# Fitting a nanobody to a Nocardia SRPBCC family protein

How does a binder cover a surface that is partly greasy and partly polar? On this SRPBCC family protein from Nocardia, hydrophobic side chains lie beside exposed backbone and charged groups. Burying the greasy parts is generally favorable, but polar atoms that lose their water need new partners.

Target sequence: MAERSVAVRARVRDLDPDTAFARLRDFPSYAEHAEVVREISLATDADGNQVSSWSVWFRNGLLQWTERDVVDPVTRTLSFEQVTGDLARFDGAWRVSDHDGAVTVHFDAVVDLGIPSLADMLDPLAERTLRTNTTGILRGLFGLGIEFGGPAA

Starting nanobody (VHH): QVQLVESGGGSVQPGGSLRLSCVVSGYTPSVVIVGWFRQVPGKGLEWVSGILRSIDLAYYADSVKGRFTISQDNAKNTVYLQMNSLKPEDTAMYYCAARPPYTRGSSGFAYWGKGTQVTVSS

Here is the predicted structure of the unmutated complex.
Amino acid sequence: MAERSVAVRARVRDLDPDTAFARLRDFPSYAEHAEVVREISLATDADGNQVSSWSVWFRNGLLQWTERDVVDPVTRTLSFEQVTGDLARFDGAWRVSDHDGAVTVHFDAVVDLGIPSLADMLDPLAERTLRTNTTGILRGLFGLGIEFGGPAA
Amino acid sequence: QVQLVESGGGSVQPGGSLRLSCVVSGYTPSVVIVGWFRQVPGKGLEWVSGILRSIDLAYYADSVKGRFTISQDNAKNTVYLQMNSLKPEDTAMYYCAARPPYTRGSSGFAYWGKGTQVTVSS
Repeated sequence: MAERSVAVRARVRDLDPDTAFARLRDFPSYAEHAEVVREISLATDADGNQVSSWSVWFRNGLLQWTERDVVDPVTRTLSFEQVTGDLARFDGAWRVSDHDGAVTVHFDAVVDLGIPSLADMLDPLAERTLRTNTTGILRGLFGLGIEFGGPAA
Repeated sequence: QVQLVESGGGSVQPGGSLRLSCVVSGYTPSVVIVGWFRQVPGKGLEWVSGILRSIDLAYYADSVKGRFTISQDNAKNTVYLQMNSLKPEDTAMYYCAARPPYTRGSSGFAYWGKGTQVTVSS
């Protein structure tokens, strides 16, 4: 078992869902709000898809990857898939839901460092790190008005 | 083209030490992980140790943990495997291998050295 699923759920107070989604998808701004993010840059590939290139501090070095990002503004979903980079697998989605004024940010991803025979041990580290980094990014983007919870929240 | 050349193999008594070197040449940003594998004649290939170069993260198979140490010197494009407390069951041909960055359709360790023999016997 070389893959790990990560899920983060957070309530965002006093913000409409479209504004929350706009902040969430403004990837280059993450470097201003989360120390773990060194830099994110955007480009467009030959097919017109958004491509983002990420540099993230991990231990005493950088993990780097490029992903394809697909935005569905109707569902407020940004789906992503690594197209090249340091990870063996990294794909998932950011989503904003609105249930009777309760705005919730959802992050769901699968991550795999690609480390043979130690996947069970090192993949829990990757899972914990991704969860911690994602939580830090969301706190930076939304400030004290964000509340983290379990799968239903 | 990435090329890997192992050295440092040889014969040693049980309890002895050897240090293997793996010199990585070619386009080195195309190497994310360097790993060591070993093969005893008539048996399958066994993963031993690896290092994710950009973050200096080392990892080991249970059979060698505590006895072997992987390290790197990026100025020399070299990965080392320090093997201490060697046992007869460590006797094998040792291969250095490299995993490039992920791409769609890619497979894991794509580049391999020709190997260096380690023999542990009385």

Every structure and every effect on binding described here is a computed prediction, not a measurement. Each candidate makes one or two swaps in the working design, the best nanobody so far, and replaces it only by ranking higher. Residues belong to the nanobody unless marked as the target's.

## CDR3, CDR2 and the target's strands

The first candidate is p.Tyr102Phe. In CDR3, Tyr102 rests against target Gln82 and Val83, while its backbone hydrogen-bonds to target Thr84 and Gly85. The candidate ranks lower, and its binding pose is uncertain. Only a hydroxyl is removed, and the original contacts do not explain why that matters.

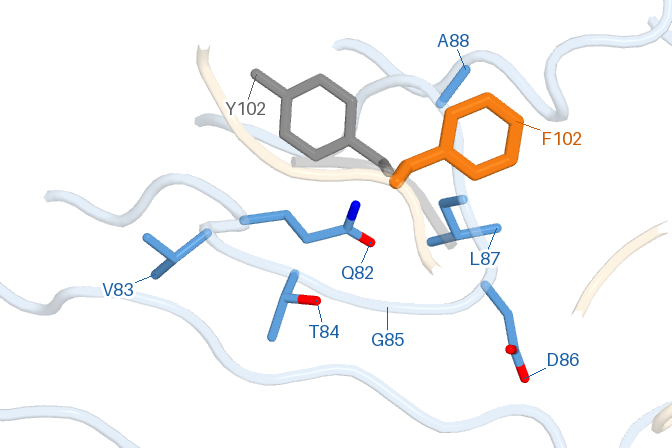
The p.Tyr102Phe swap, with the old side chain gray, the new one orange, and target Gln82 through Ala88 blue. Dashes in these pictures mark polar contacts in a single prediction; only those that persist from model to model count as bonds in the text.

Next comes p.Ile55Gln + p.Phe109Trp. Ile55 in CDR2 touches target Phe58, Gly61 and Leu63, and Phe109 in CDR3 meets target Pro116. Predicted affinity is lower, with no reliable placement of the nanobody. A polar amide may suit the greasy patch poorly, or tryptophan may be too bulky; the two effects cannot be separated.

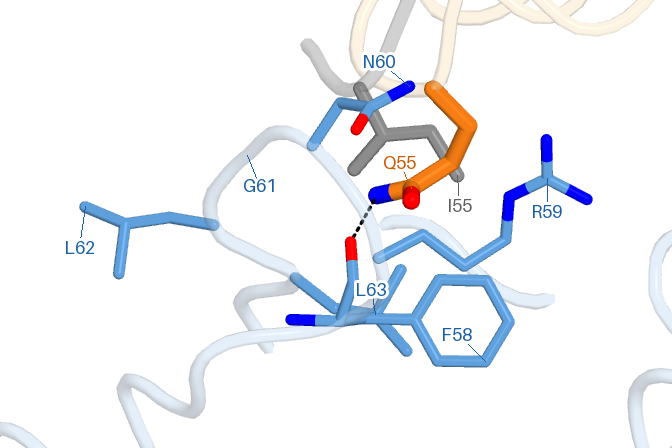
The p.Ile55Gln swap beside target Phe58 through Leu63.

With p.Tyr102Gln, an amide replaces the ring lying on target Gln82 and Val83. This ranks lower and yields no trustworthy pose. Since neither phenylalanine nor glutamine matches tyrosine, the position may need both a ring and a polar tip.

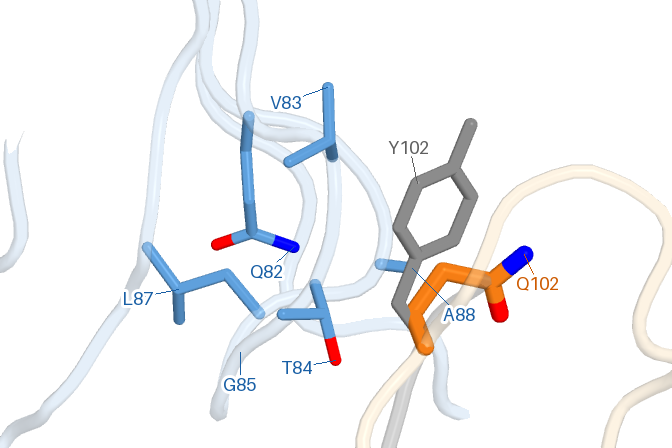
The p.Tyr102Gln swap near target Gln82, Val83, Thr84 and Gly85.

One position back, p.Pro101Lys changes a proline that sits against target Gly85. Predicted affinity is higher, and Lys101 enters the working design. The lysine keeps that contact, while Arg99 gains one with target Ala88. A positive charge near target Asp86 plausibly helps, as might a less constrained loop.

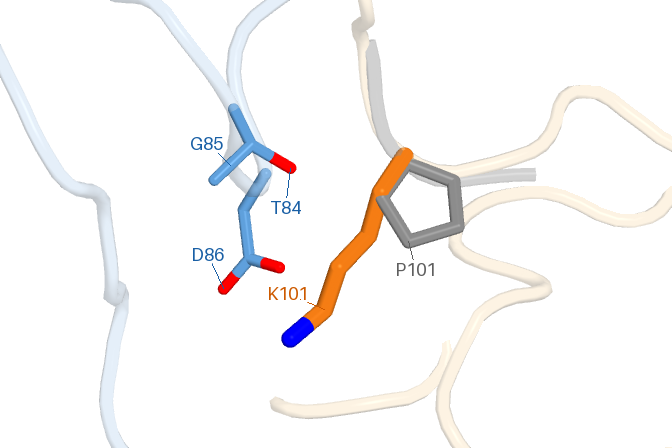
The p.Pro101Lys swap beside target Thr84, Gly85 and Asp86.

The neighboring proline, changed by p.Pro100Leu, has no consistent contact with the target. The candidate ranks lower. Leucine finds no partner either, although Ile33 now reaches target Ile115. Proline's contribution here may be to hold CDR3 in shape.

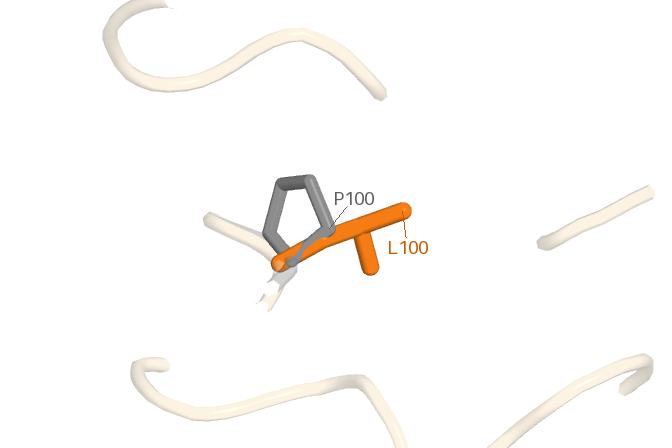
The p.Pro100Leu swap, with no target residue close enough to show.

In CDR2, p.Ile55His alters a side chain now touching target Phe58, Gly61, Leu62 and Leu63. Predicted affinity drops. Histidine retains those contacts and hydrogen-bonds to the backbone of target Phe58, while its own backbone bonds to target Asn60. However, Ser54 loses its bond to the backbone of target Leu62. That loss, or the cost of burying a polar ring among hydrophobic groups, may outweigh the gains.

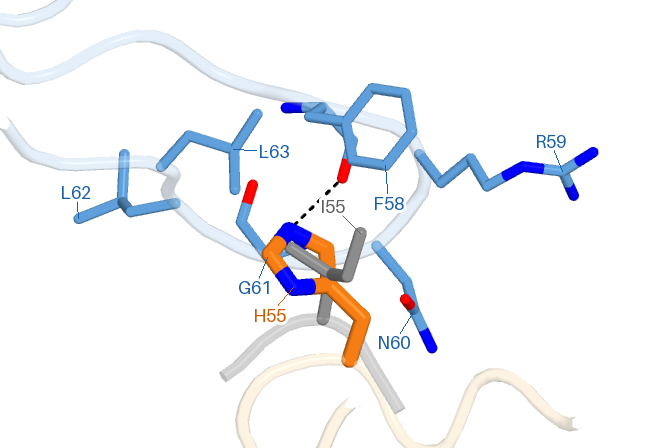
The p.Ile55His swap among target Phe58, Asn60, Leu62 and Leu63.

## Around target Asp86

The swap p.Val32Tyr enlarges a CDR1 residue that lies against target Asp86. It ranks far lower. No dependable pose emerges, but a reasonable guess is that tyrosine overfills a space suited to valine.

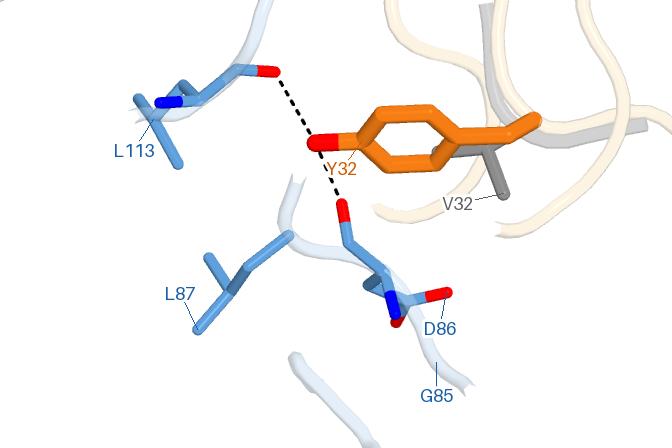
The p.Val32Tyr swap near target Gly85, Asp86, Leu87 and Leu113.

Two CDR3 residues change in p.Arg99Leu + p.Thr103Ile. Arg99 hydrogen-bonds to the backbone of target Asp86 and Leu113 and touches target Ala88, whereas Thr103 only grazes target Val83 and Thr84. Predicted affinity is much lower, and the pose is unresolved. Leucine's side chain cannot make arginine's hydrogen bonds, a likely cost, though Ile103 may contribute.

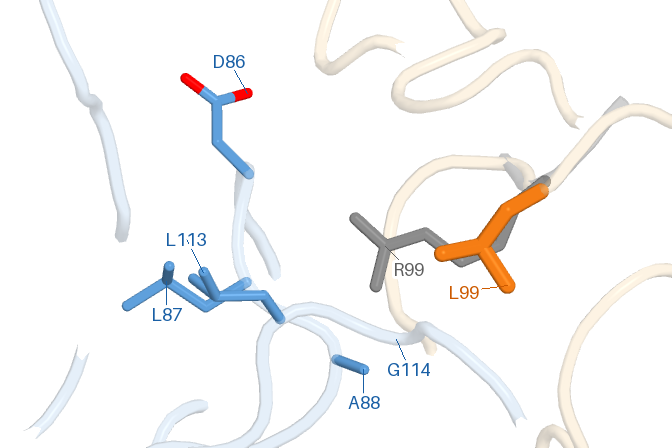
The p.Arg99Leu swap near target Asp86, Ala88 and Leu113.

In p.Leu52Phe, a ring replaces a CDR2 leucine that just brushes target Leu63 and Leu113. The candidate ranks higher and becomes the working design. Phe52 settles against target Leu63 and Asp86, although Arg99 loses touch with target Ala88. The larger side chain probably fills space that leucine leaves open.

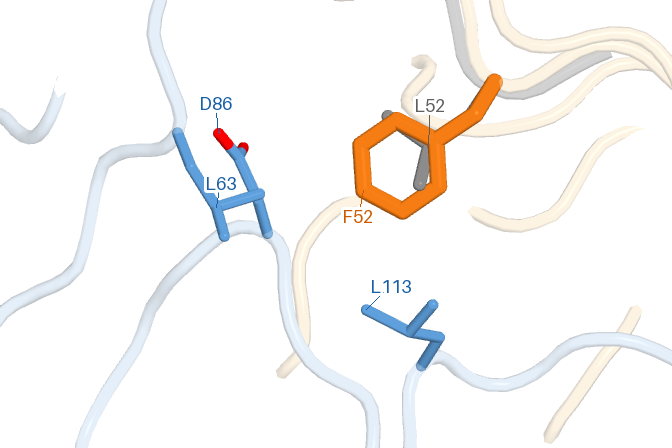
The p.Leu52Phe swap beside target Leu63, Asp86 and Leu113.

## The flanks of CDR2 and CDR3

The pair p.Tyr59Trp + p.Arg104Gln spans both loops. Tyr59 in CDR2 contacts target Ile115, Pro116 and Leu122, while Arg104 in CDR3 sits near another positive charge, target Arg68. The ranking is about the same, so neither swap stays. Of tyrosine's partners, Trp59 keeps only target Ile115. Gln104 skims target Arg68 and Val83, and framework Trp47 gains a contact with target Ser117. Relief of charge repulsion may offset poorer packing, or neither swap may matter much.

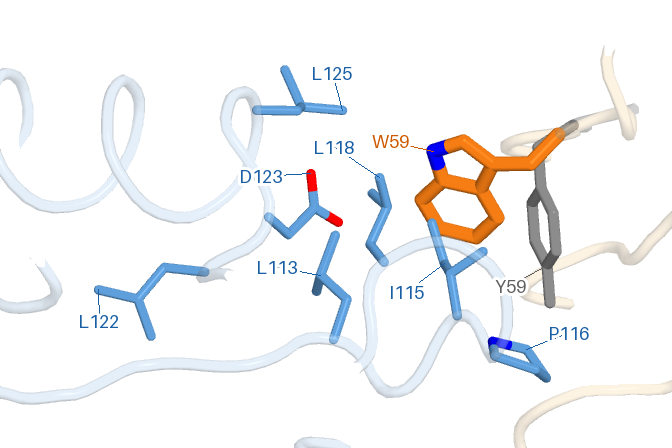
The p.Tyr59Trp swap near target Ile115, Pro116 and Leu122.

With p.Ala58Thr, the change falls on a CDR2 residue lacking a regular target partner. Predicted affinity is essentially unchanged, and alanine remains. Threonine also stays clear of the target, which probably explains the indifference, although Trp47 again meets target Ser117.

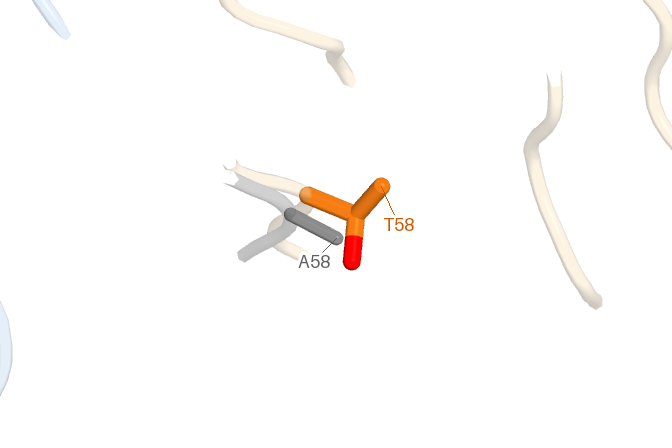
The p.Ala58Thr swap, with no target residue in drawing range.

In CDR3, p.Ala110Ser adds a hydroxyl to another residue without a stable target contact. It ranks level with the working design and is not kept. Serine engages nothing on the target, and the recurring contact between Trp47 and target Ser117 appears to count for little.

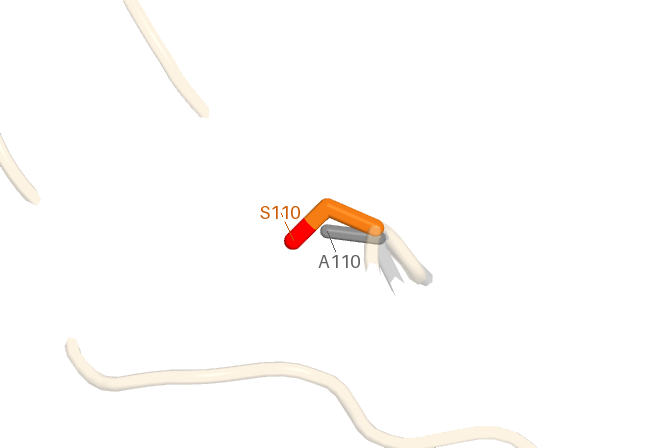
The p.Ala110Ser swap, with no target residue near enough to appear.

## The backbone at target Asp86 and Leu113

The candidate p.Val32Leu + p.Arg99Leu changes the valine on target Asp86 and the arginine bonded to the backbone of target Asp86 and Leu113. It ranks far lower. Leu32 keeps valine's contact, but Leu99 has no lasting partner. Tyr102 shifts from target Gln82 and Val83 to Asp86, Trp47 trades target Pro116 for Ser117, and Leu57 reaches target Leu118. Losing arginine's bonds may let the interface slip, though extra bulk at position 32 could also be responsible.

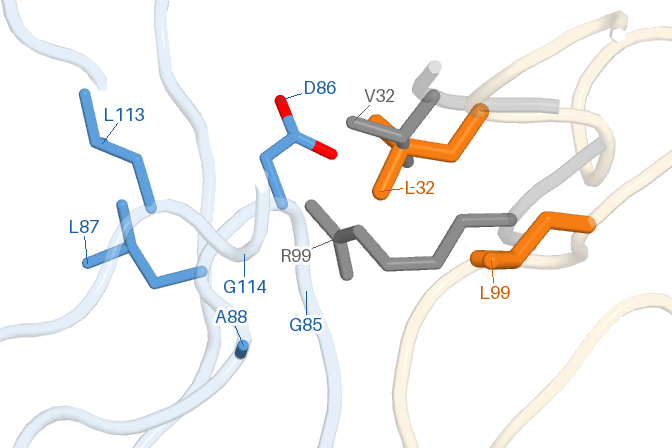
The p.Val32Leu + p.Arg99Leu swaps around target Asp86 and Leu113.

In p.Ser54Thr + p.Arg99Phe, both original side chains bond to target backbone: serine at Leu62, arginine at Asp86 and Leu113. Predicted affinity falls sharply. Thr54 preserves its bond, whereas Phe99 instead leans on target Ile115. Arg104 gains contacts with target Glu81 and Val83, including a backbone bond to the latter, but Trp47, Ile55 and Tyr59 lose target Pro116, Gly61 and Ile115, respectively. The missing arginine is the likelier cause.

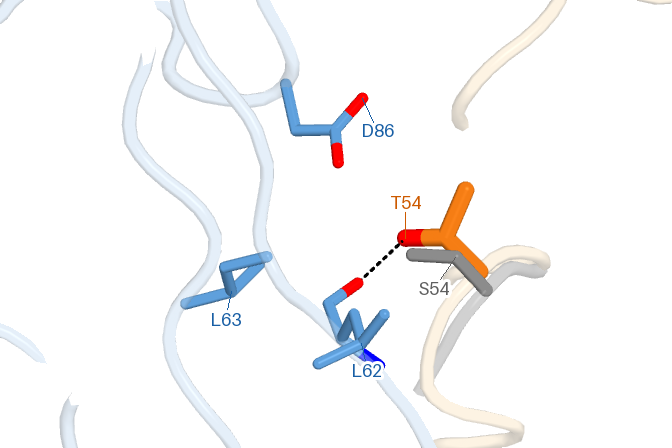
The p.Ser54Thr swap near target Leu62, Leu63 and Asp86.

The single swap p.Arg99Gln isolates the residue bridging target Asp86 and Leu113. This candidate ranks lower. Glutamine makes only glancing contact with target Leu113 and Gly114. Polarity alone seems insufficient: the bridge probably depends on arginine's reach and its charged, hydrogen-donating tip.

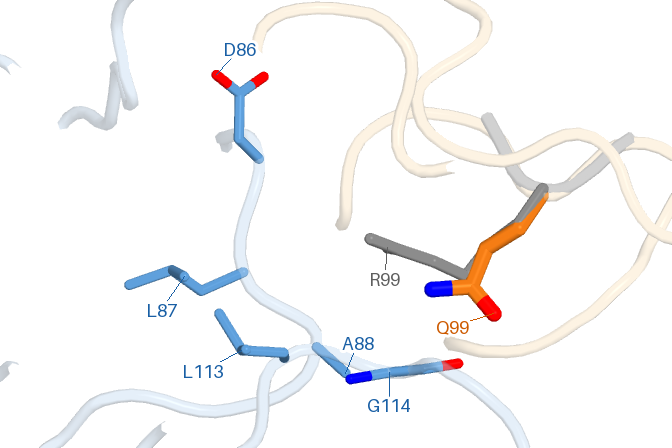
The p.Arg99Gln swap near target Asp86, Leu113 and Gly114.

## The surfaces around target Phe58 and Ile115

Next is p.Ile55Phe + p.Arg104Asp. Ile55 currently touches target Phe58 and Gly61, and Arg104 still lies near target Arg68. Predicted affinity is higher, so both swaps carry forward.

Phe55 nestles against target Phe58, Arg59 and Leu63, with its backbone bonded to that arginine. Asp104 forms a backbone-to-backbone hydrogen bond with target Val83. Elsewhere, Leu57 gains target Phe58 and Trp47 gains target Ser117, while Phe52 leaves target Leu63 and Asp86. Broader hydrophobic packing and removal of a repulsive charge are both plausible benefits, but neither swap can claim the gain alone.

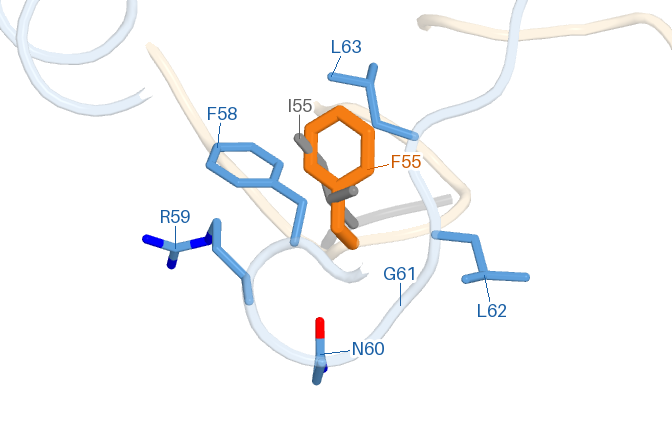
The p.Ile55Phe swap beside target Phe58, Arg59 and Leu63.

The swap p.Tyr59Gly removes a side chain that now contacts target Ile115, Leu118 and Asp123 and hydrogen-bonds to that aspartate. The result ranks far lower. Gly59 has no persistent contact, and Phe55 loses its backbone bond to target Arg59 while picking up target Asn60. Glycine probably leaves a gap and may loosen CDR2.

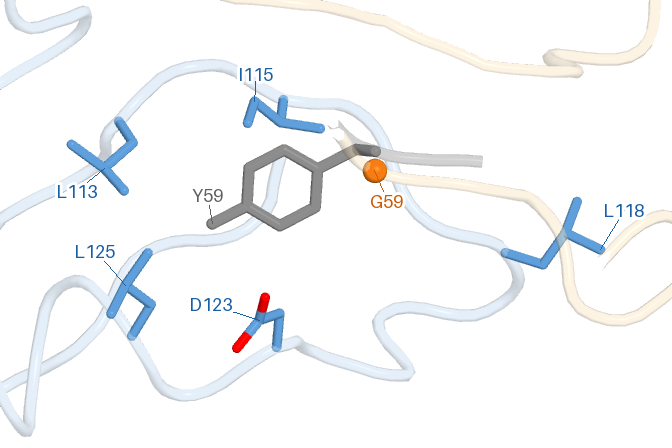
The p.Tyr59Gly swap near target Ile115, Leu118 and Asp123.

With p.Ser54Tyr + p.Leu57Phe, two rings enter CDR2. Ser54 bonds to the backbone of target Leu62, and Leu57 rests on target Phe58, Arg59 and Leu125. Predicted affinity is far lower, and the complex has no clear pose. Crowding or loss of serine's bond could explain this, with each swap's share unknown.

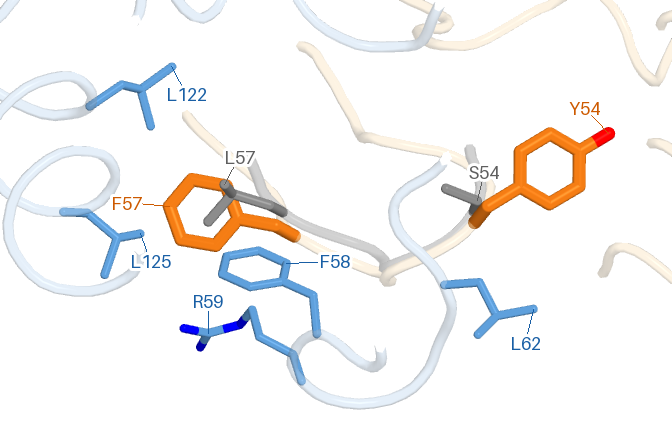
The p.Ser54Tyr + p.Leu57Phe swaps near target Phe58, Arg59, Leu62 and Leu125.

## The whole interface

The best design carries p.Leu52Phe + p.Ile55Phe + p.Pro101Lys + p.Arg104Asp. It ranks far higher than the starting nanobody, and its interface is predicted with confidence.

Final sequence: QVQLVESGGGSVQPGGSLRLSCVVSGYTPSVVIVGWFRQVPGKGLEWVSGIFRSFDLAYYADSVKGRFTISQDNAKNTVYLQMNSLKPEDTAMYYCAARPKYTDGSSGFAYWGKGTQVTVSS

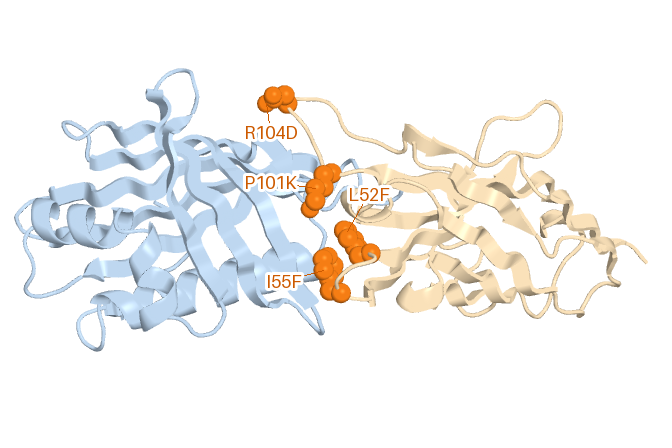
The final complex, with the target pale blue, the nanobody pale orange, and side chains that differ from the start as orange spheres.

In CDR3, the predictions favor polar partners for the target's backbone. Arg99 bridges target Asp86 and Leu113, and Tyr102 lies along target Gln82 through Gly85. Lys101 forms a salt bridge with target Asp86 in the final model. Asp104 is favored too, though only tested together with Phe55.

In CDR2, they favor hydrophobic and aromatic coverage: Phe55 and Leu57 around target Phe58, Phe52 now on target Leu113 and Ile115, and Tyr59 spanning target Ile115, Leu118 and Asp123. Small, polar Ser54 supplies a bond to the backbone of target Leu62.

The predictions argue against replacing Arg99, Pro100 or Tyr102, stripping the ring from position 59, making position 55 polar, or putting large rings at position 32 or at 54 and 57 together. For this target, they favor adding nonpolar bulk where there is room while preserving the hydrogen bonds to its backbone.